User: The target is a cupin from Chloroflexota: MYFFDESELTEINRAEGVVLKTLWGEKIMMSLVELSAGAIVPEHVHENEQAGLVLEGEFEFIIGNESKLISKGEYYMIPGNIPHKVITGTKPARALDIFSPPREDYKR
The starting binder is a nanobody: AVQLQASGGGFVQPGGSLRLSCAASGFTFRLQVMGWFRQAPGKEREFVSYITGSGRFIYYADSVKGRFTISRDNSKNTVYLQMNSLRAEDTATYYCAKEGLFGTLTREGAYDYWGQGTQVTVSS
What does the site look like?

Model: The structures and changes in binding described here are all predictions, not measurements. Numbering is sequential along each chain, without an antibody scheme.

The nanobody's three binding loops meet target strands and adjoining loops. CDR1 lies by target I62, N65 and K85, and CDR2 by target E60, L69 and G89. CDR3 forms backbone hydrogen bonds with target G38 and I40, and salt bridges with target E16 and K85.

User: What does L to F at position 105 of the binder do?

Model: It is predicted to impair binding, so the start remains the running best. In CDR3, L105 rests against target G38 and I40 and bonds to the G38 backbone. A rigid ring may fit poorly there, though the mutant cannot be placed reliably.

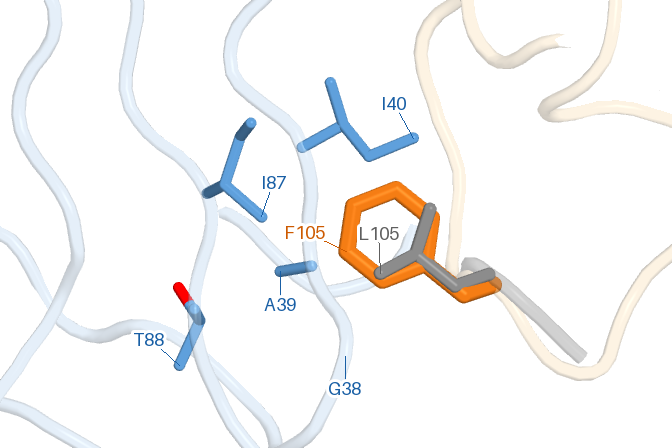
L to F at position 105 near target G38 and I40, with the old side chain gray, the new one orange and target residues blue. In every panel, a dashed line is a polar contact in that particular model; the text follows the consensus of the predictions, so the two can differ.

User: And F to Y at position 102 with T to R at position 104?

Model: Predicted affinity decreases, and neither edit is kept. In CDR3, F102 nestles among target R14, A15, V18, V41 and P42, while T104 meets target G38. Added polarity might suit this partly nonpolar patch poorly, but the mutant's pose is uncertain.

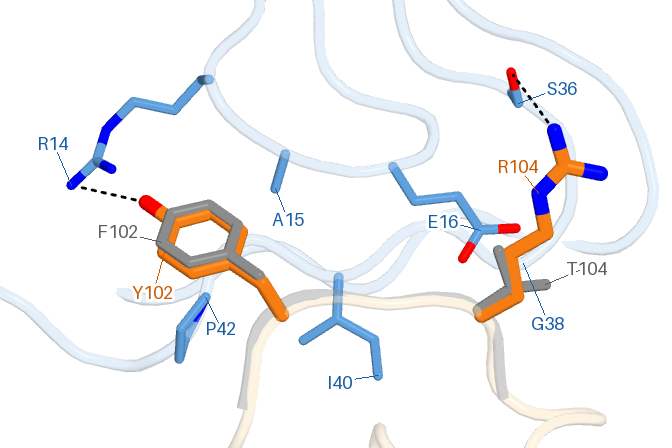
F to Y at position 102 and T to R at position 104, near target R14, G38 and P42.

User: What about G to K at position 103 with T to K at position 104?

Model: This mutant is expected to be a weaker binder and is dropped. The backbone of G103 in CDR3 hydrogen-bonds to that of target I40. Lysine could obstruct this close approach, although no dependable pose shows what either edit does.

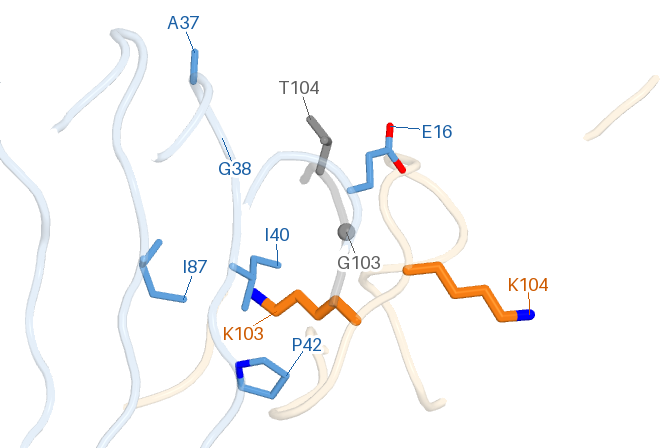
G to K at position 103 and T to K at position 104, overlaid on the earlier pose near target G38 and I40.

User: And G to R at position 100 with G to R at position 103?

Model: The modelled interaction gets weaker, so both glycines stay. In CDR3, G100 only grazes target P42, while G103 bonds to target I40. Arginines may crowd the loop or restrict its shape, but their placement is unresolved.

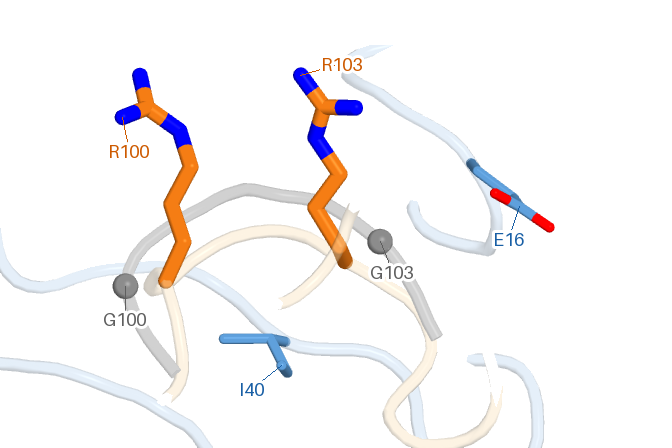
G to R at positions 100 and 103, overlaid on the earlier pose near target E16 and I40.

User: What does L to W at position 31 do?

Model: It is predicted to improve binding greatly, and this mutant becomes the running best. In CDR1, L31 contacts target I62. W31 also reaches target N65 and S67, and its backbone hydrogen-bonds to target K85. The broad indole ring probably covers this surface more fully, outweighing a lost contact between binder F57 and target E58.

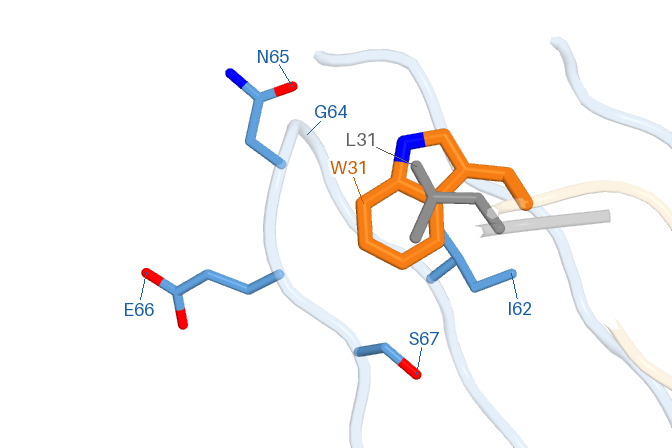
L to W at position 31, near target I62, N65 and S67.

User: What about S to D at position 54 with R to F at position 107?

Model: Predicted affinity decreases sharply, and both edits are discarded. S54 in CDR2 hydrogen-bonds to target E60, and R107 in CDR3 forms a salt bridge with target E16. No reliable pose emerges, but aspartate could repel E60, and phenylalanine cannot keep the salt bridge.

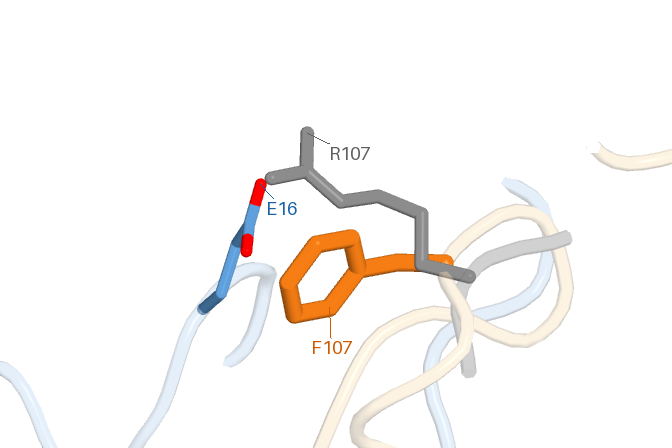
R to F at position 107, near target E16.

User: And F to W at position 57?

Model: Predicted affinity is essentially unchanged, so the running best keeps F57. This CDR2 ring lies against target L69, T88 and G89. Tryptophan adds target E58, F59, E60 and I87, and the contacts do not explain why that brings no gain.

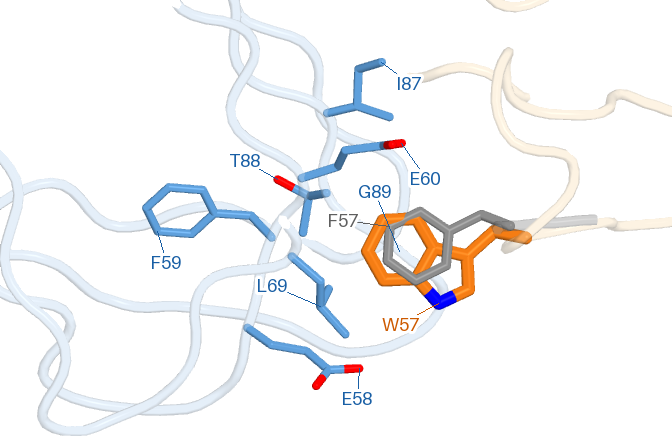
F to W at position 57, near target E60, L69 and I87.

User: How about R to A at position 30 with F to Q at position 57?

Model: The mutant is predicted to bind much worse and is set aside. R30 in CDR1 now only brushes target N65, whereas F57 covers target L69, T88 and G89. Losing the ring seems the likelier cause, but the edits come together and the pose is uncertain.

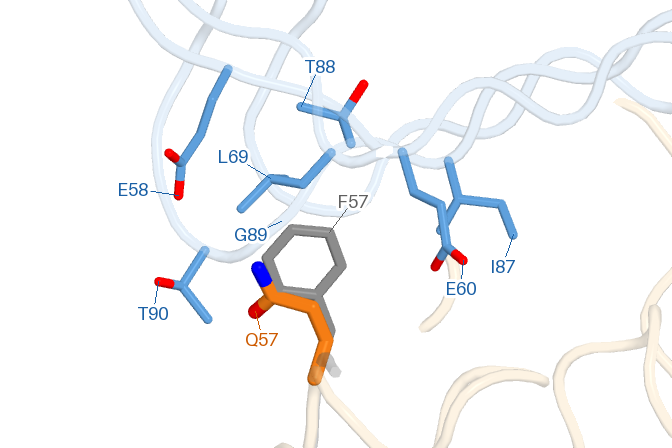
F to Q at position 57, overlaid on the earlier pose near target L69, T88 and G89.

User: And G to M at position 100 with F to M at position 102?

Model: The modelled interaction gets much weaker, so neither edit stays. Binder G100 skims target P42, and F102 sits against target R14, A15, V41 and P42. Flexible methionine may replace a flat ring poorly or crowd the glycine's place; without a trustworthy pose, both remain possible.

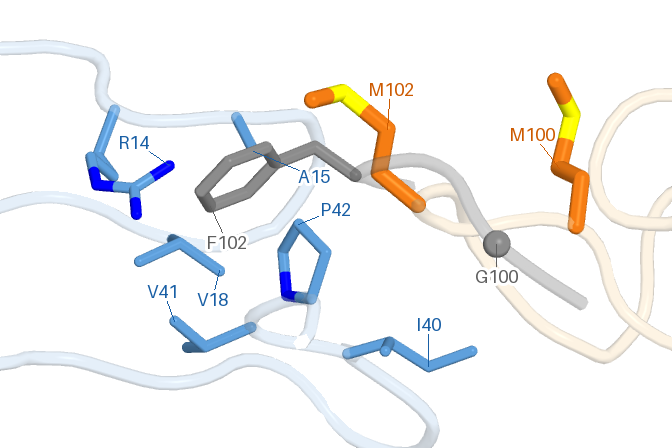
G to M at position 100 and F to M at position 102, near target R14, V41 and P42.

User: What about W to L at position 31 with Q to H at position 32?

Model: Together they are predicted to impair binding, and the running best stands. In CDR1, H32 keeps the hydrogen bond Q32 makes to target K85, but L31 loses target N65 and S67. That loss plausibly matters, even though binder F57 gains contact with target E58, and binder E99 with target I87.

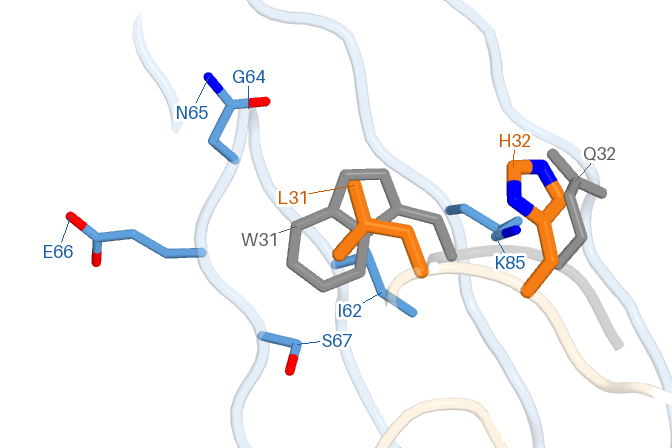
W to L at position 31 and Q to H at position 32, near target I62, N65 and K85.

User: And R to I at position 56 with G to Y at position 103?

Model: This is expected to be a far weaker binder and is dropped. R56 in CDR2 leans on target L69, and binder G103 pairs with the backbone of target I40. Tyrosine might block that pairing, but the mutant has no clear placement, and either edit could contribute.

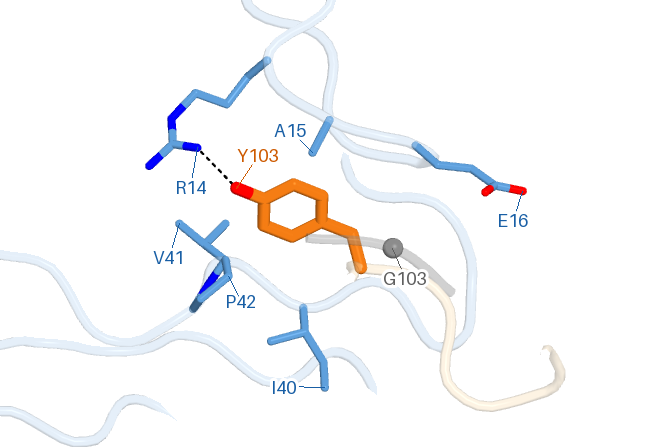
G to Y at position 103, near target E16, I40 and P42.

User: What does T to Y at position 52 do?

Model: Predicted affinity decreases greatly, so T52 stays. This CDR2 residue makes only marginal contact with target E60 and I87. There may be too little room for a large ring, although no reliable pose confirms a clash.

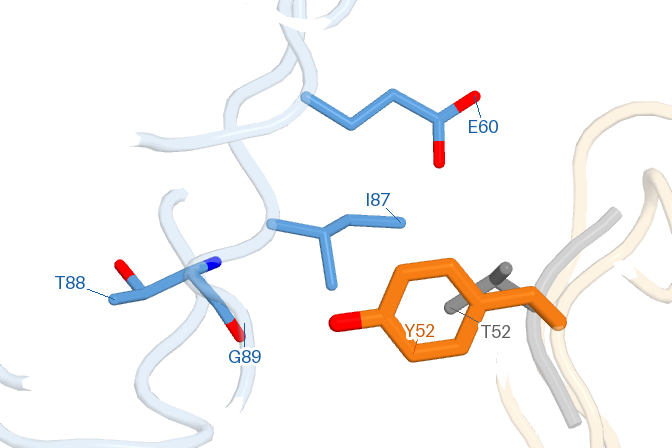
T to Y at position 52, near target E60 and I87.

User: And Q to N at position 32 with T to L at position 104?

Model: The mutant is predicted to bind much better and becomes the running best. Binder N32 preserves the hydrogen bond to target K85. Binder T104 only skirts target E16, A37 and G38, whereas L104 settles against target E16, G17 and A39. Fuller nonpolar packing is a plausible reason, though neither edit is isolated.

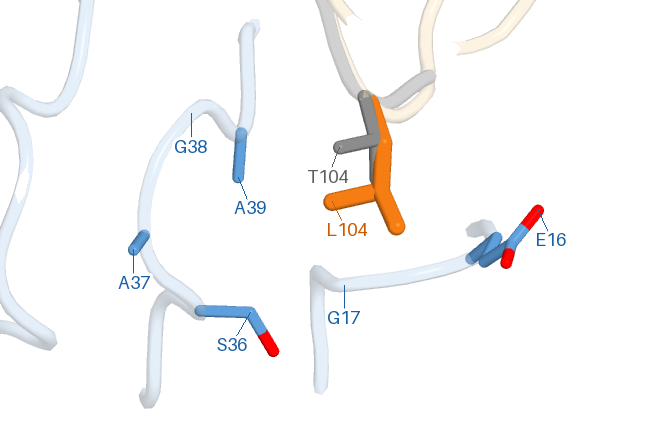
T to L at position 104, near target E16, G17 and A39.

User: How about W to L at position 31 with F to Y at position 57?

Model: The modelled interaction gets far weaker, and neither edit is kept. Binder L31 retains target I62 and N65 but loses S67. Binder Y57 keeps target L69 and G89 and adds a hydrogen bond to target E58, while binder E99 gains packing against target K85. These gains may not offset the smaller side chain at 31, or the hydroxyl may carry its own cost.

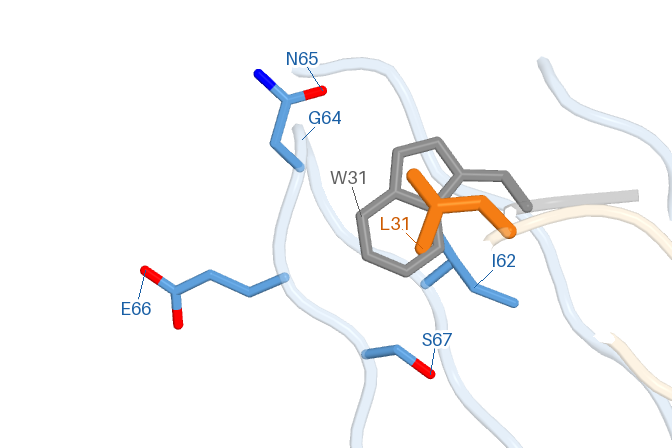
W to L at position 31, near target I62, N65 and S67.

User: And F to W at position 57 with L to Y at position 101?

Model: Predicted affinity increases, making this the running best. Binder W57 keeps target L69 and G89 and adds F59, E60, I87 and T88. In CDR3, Y101 hardly meets target I40 and P42, just like L101. Since W57 alone makes no clear difference in an earlier background, the gain may depend on Y101 or the intervening edits; the contacts do not settle it.

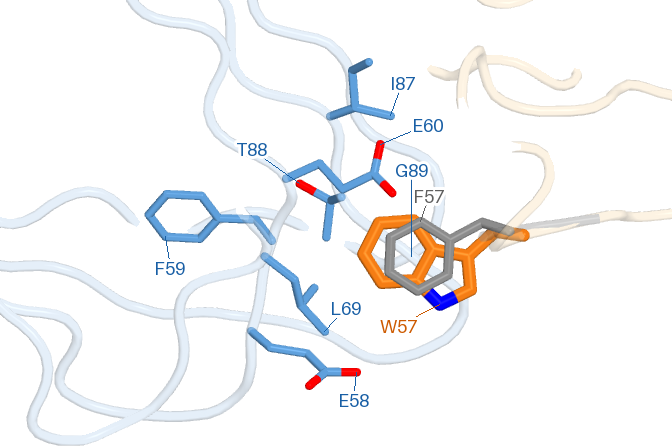
F to W at position 57, near target F59, L69 and I87.

User: What does W to L at position 31 do alone?

Model: It is predicted to impair binding, so W31 stays. Leucine keeps target I62 and the backbone bond to target K85 but loses target N65, while binder F102 gains target V18. Because the hydrogen bond survives, tryptophan's advantage probably lies in its larger surface.

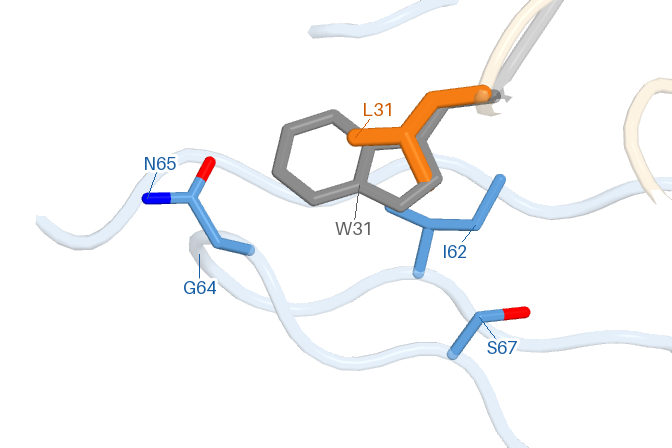
W to L at position 31, near target I62, G64 and N65.

User: And L to R at position 104?

Model: The mutant is predicted to bind worse, so L104 stays. Arginine still contacts target E16 and G17 but loses A39, and no salt bridge with E16 appears. This suggests that nonpolar fit matters more here than an opposite charge.

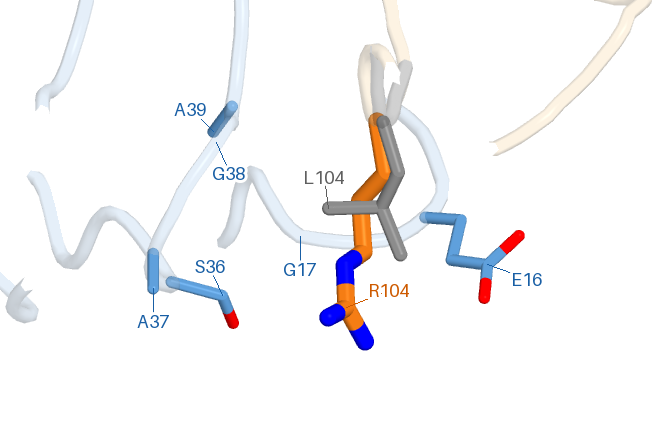
L to R at position 104, near target E16, G17 and A39.

User: What does G to R at position 103 do alone?

Model: Predicted affinity decreases steeply, and G103 stays. The mutant cannot be placed with confidence. Every mutant replacing this glycine fares poorly, and this one isolates the position, suggesting that large side chains disrupt its backbone pairing with target I40.

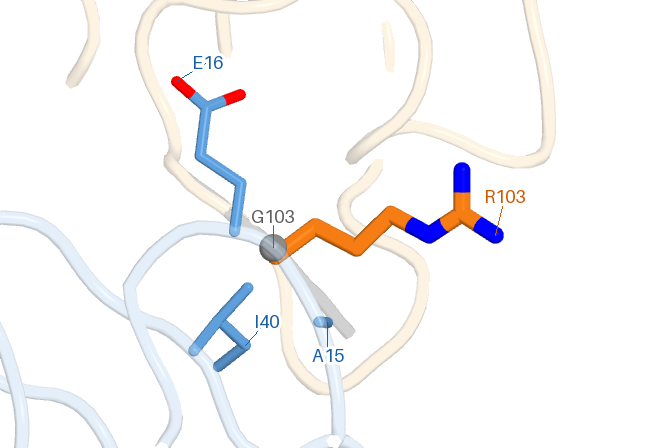
G to R at position 103, overlaid on the earlier pose near target A15, E16 and I40.

User: Which design is best overall?

Model: It carries L to W at position 31, Q to N at position 32, F to W at position 57, L to Y at position 101 and T to L at position 104. It is expected to be a far stronger binder than the start, and its interface is modelled with confidence.

Its sequence is: AVQLQASGGGFVQPGGSLRLSCAASGFTFRWNVMGWFRQAPGKEREFVSYITGSGRWIYYADSVKGRFTISRDNSKNTVYLQMNSLRAEDTATYYCAKEGYFGLLTREGAYDYWGQGTQVTVSS

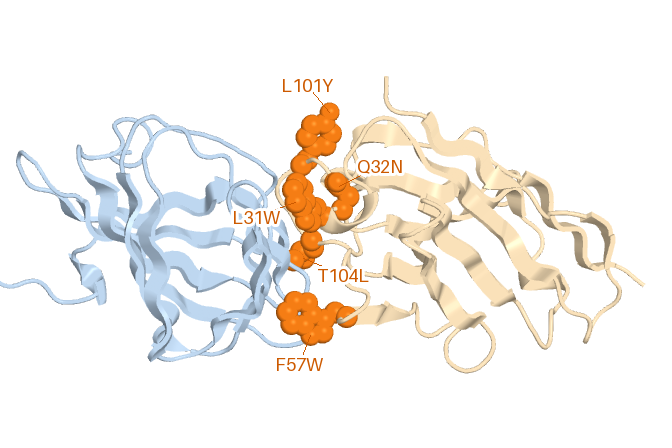
The whole final complex, with the target pale blue, the binder pale orange and side chains that differ from the start as orange spheres.

User: What does this target want from a binder?

Model: The predictions most clearly favor tryptophan at binder position 31, over target I62 and N65, and glycine at 103, against the backbone of target I40. Around that glycine they favor nonpolar side chains: leucine at 104 and 105 and, on evidence from paired edits, phenylalanine at 102. Position 57 appears to suit phenylalanine or tryptophan beside target L69.

The favored design also keeps polar partners: binder N32 and E99 for target K85, binder S54 and R56 for target E60, and binder R107 for target E16. Their individual contributions are not isolated.

The predictions disfavor large side chains at 103, tyrosine at 52, arginine at 104 and phenylalanine at 105. Less certainly, they argue against enlarging binder G100, removing the rings at 57 or 102, or placing an acid beside target E60.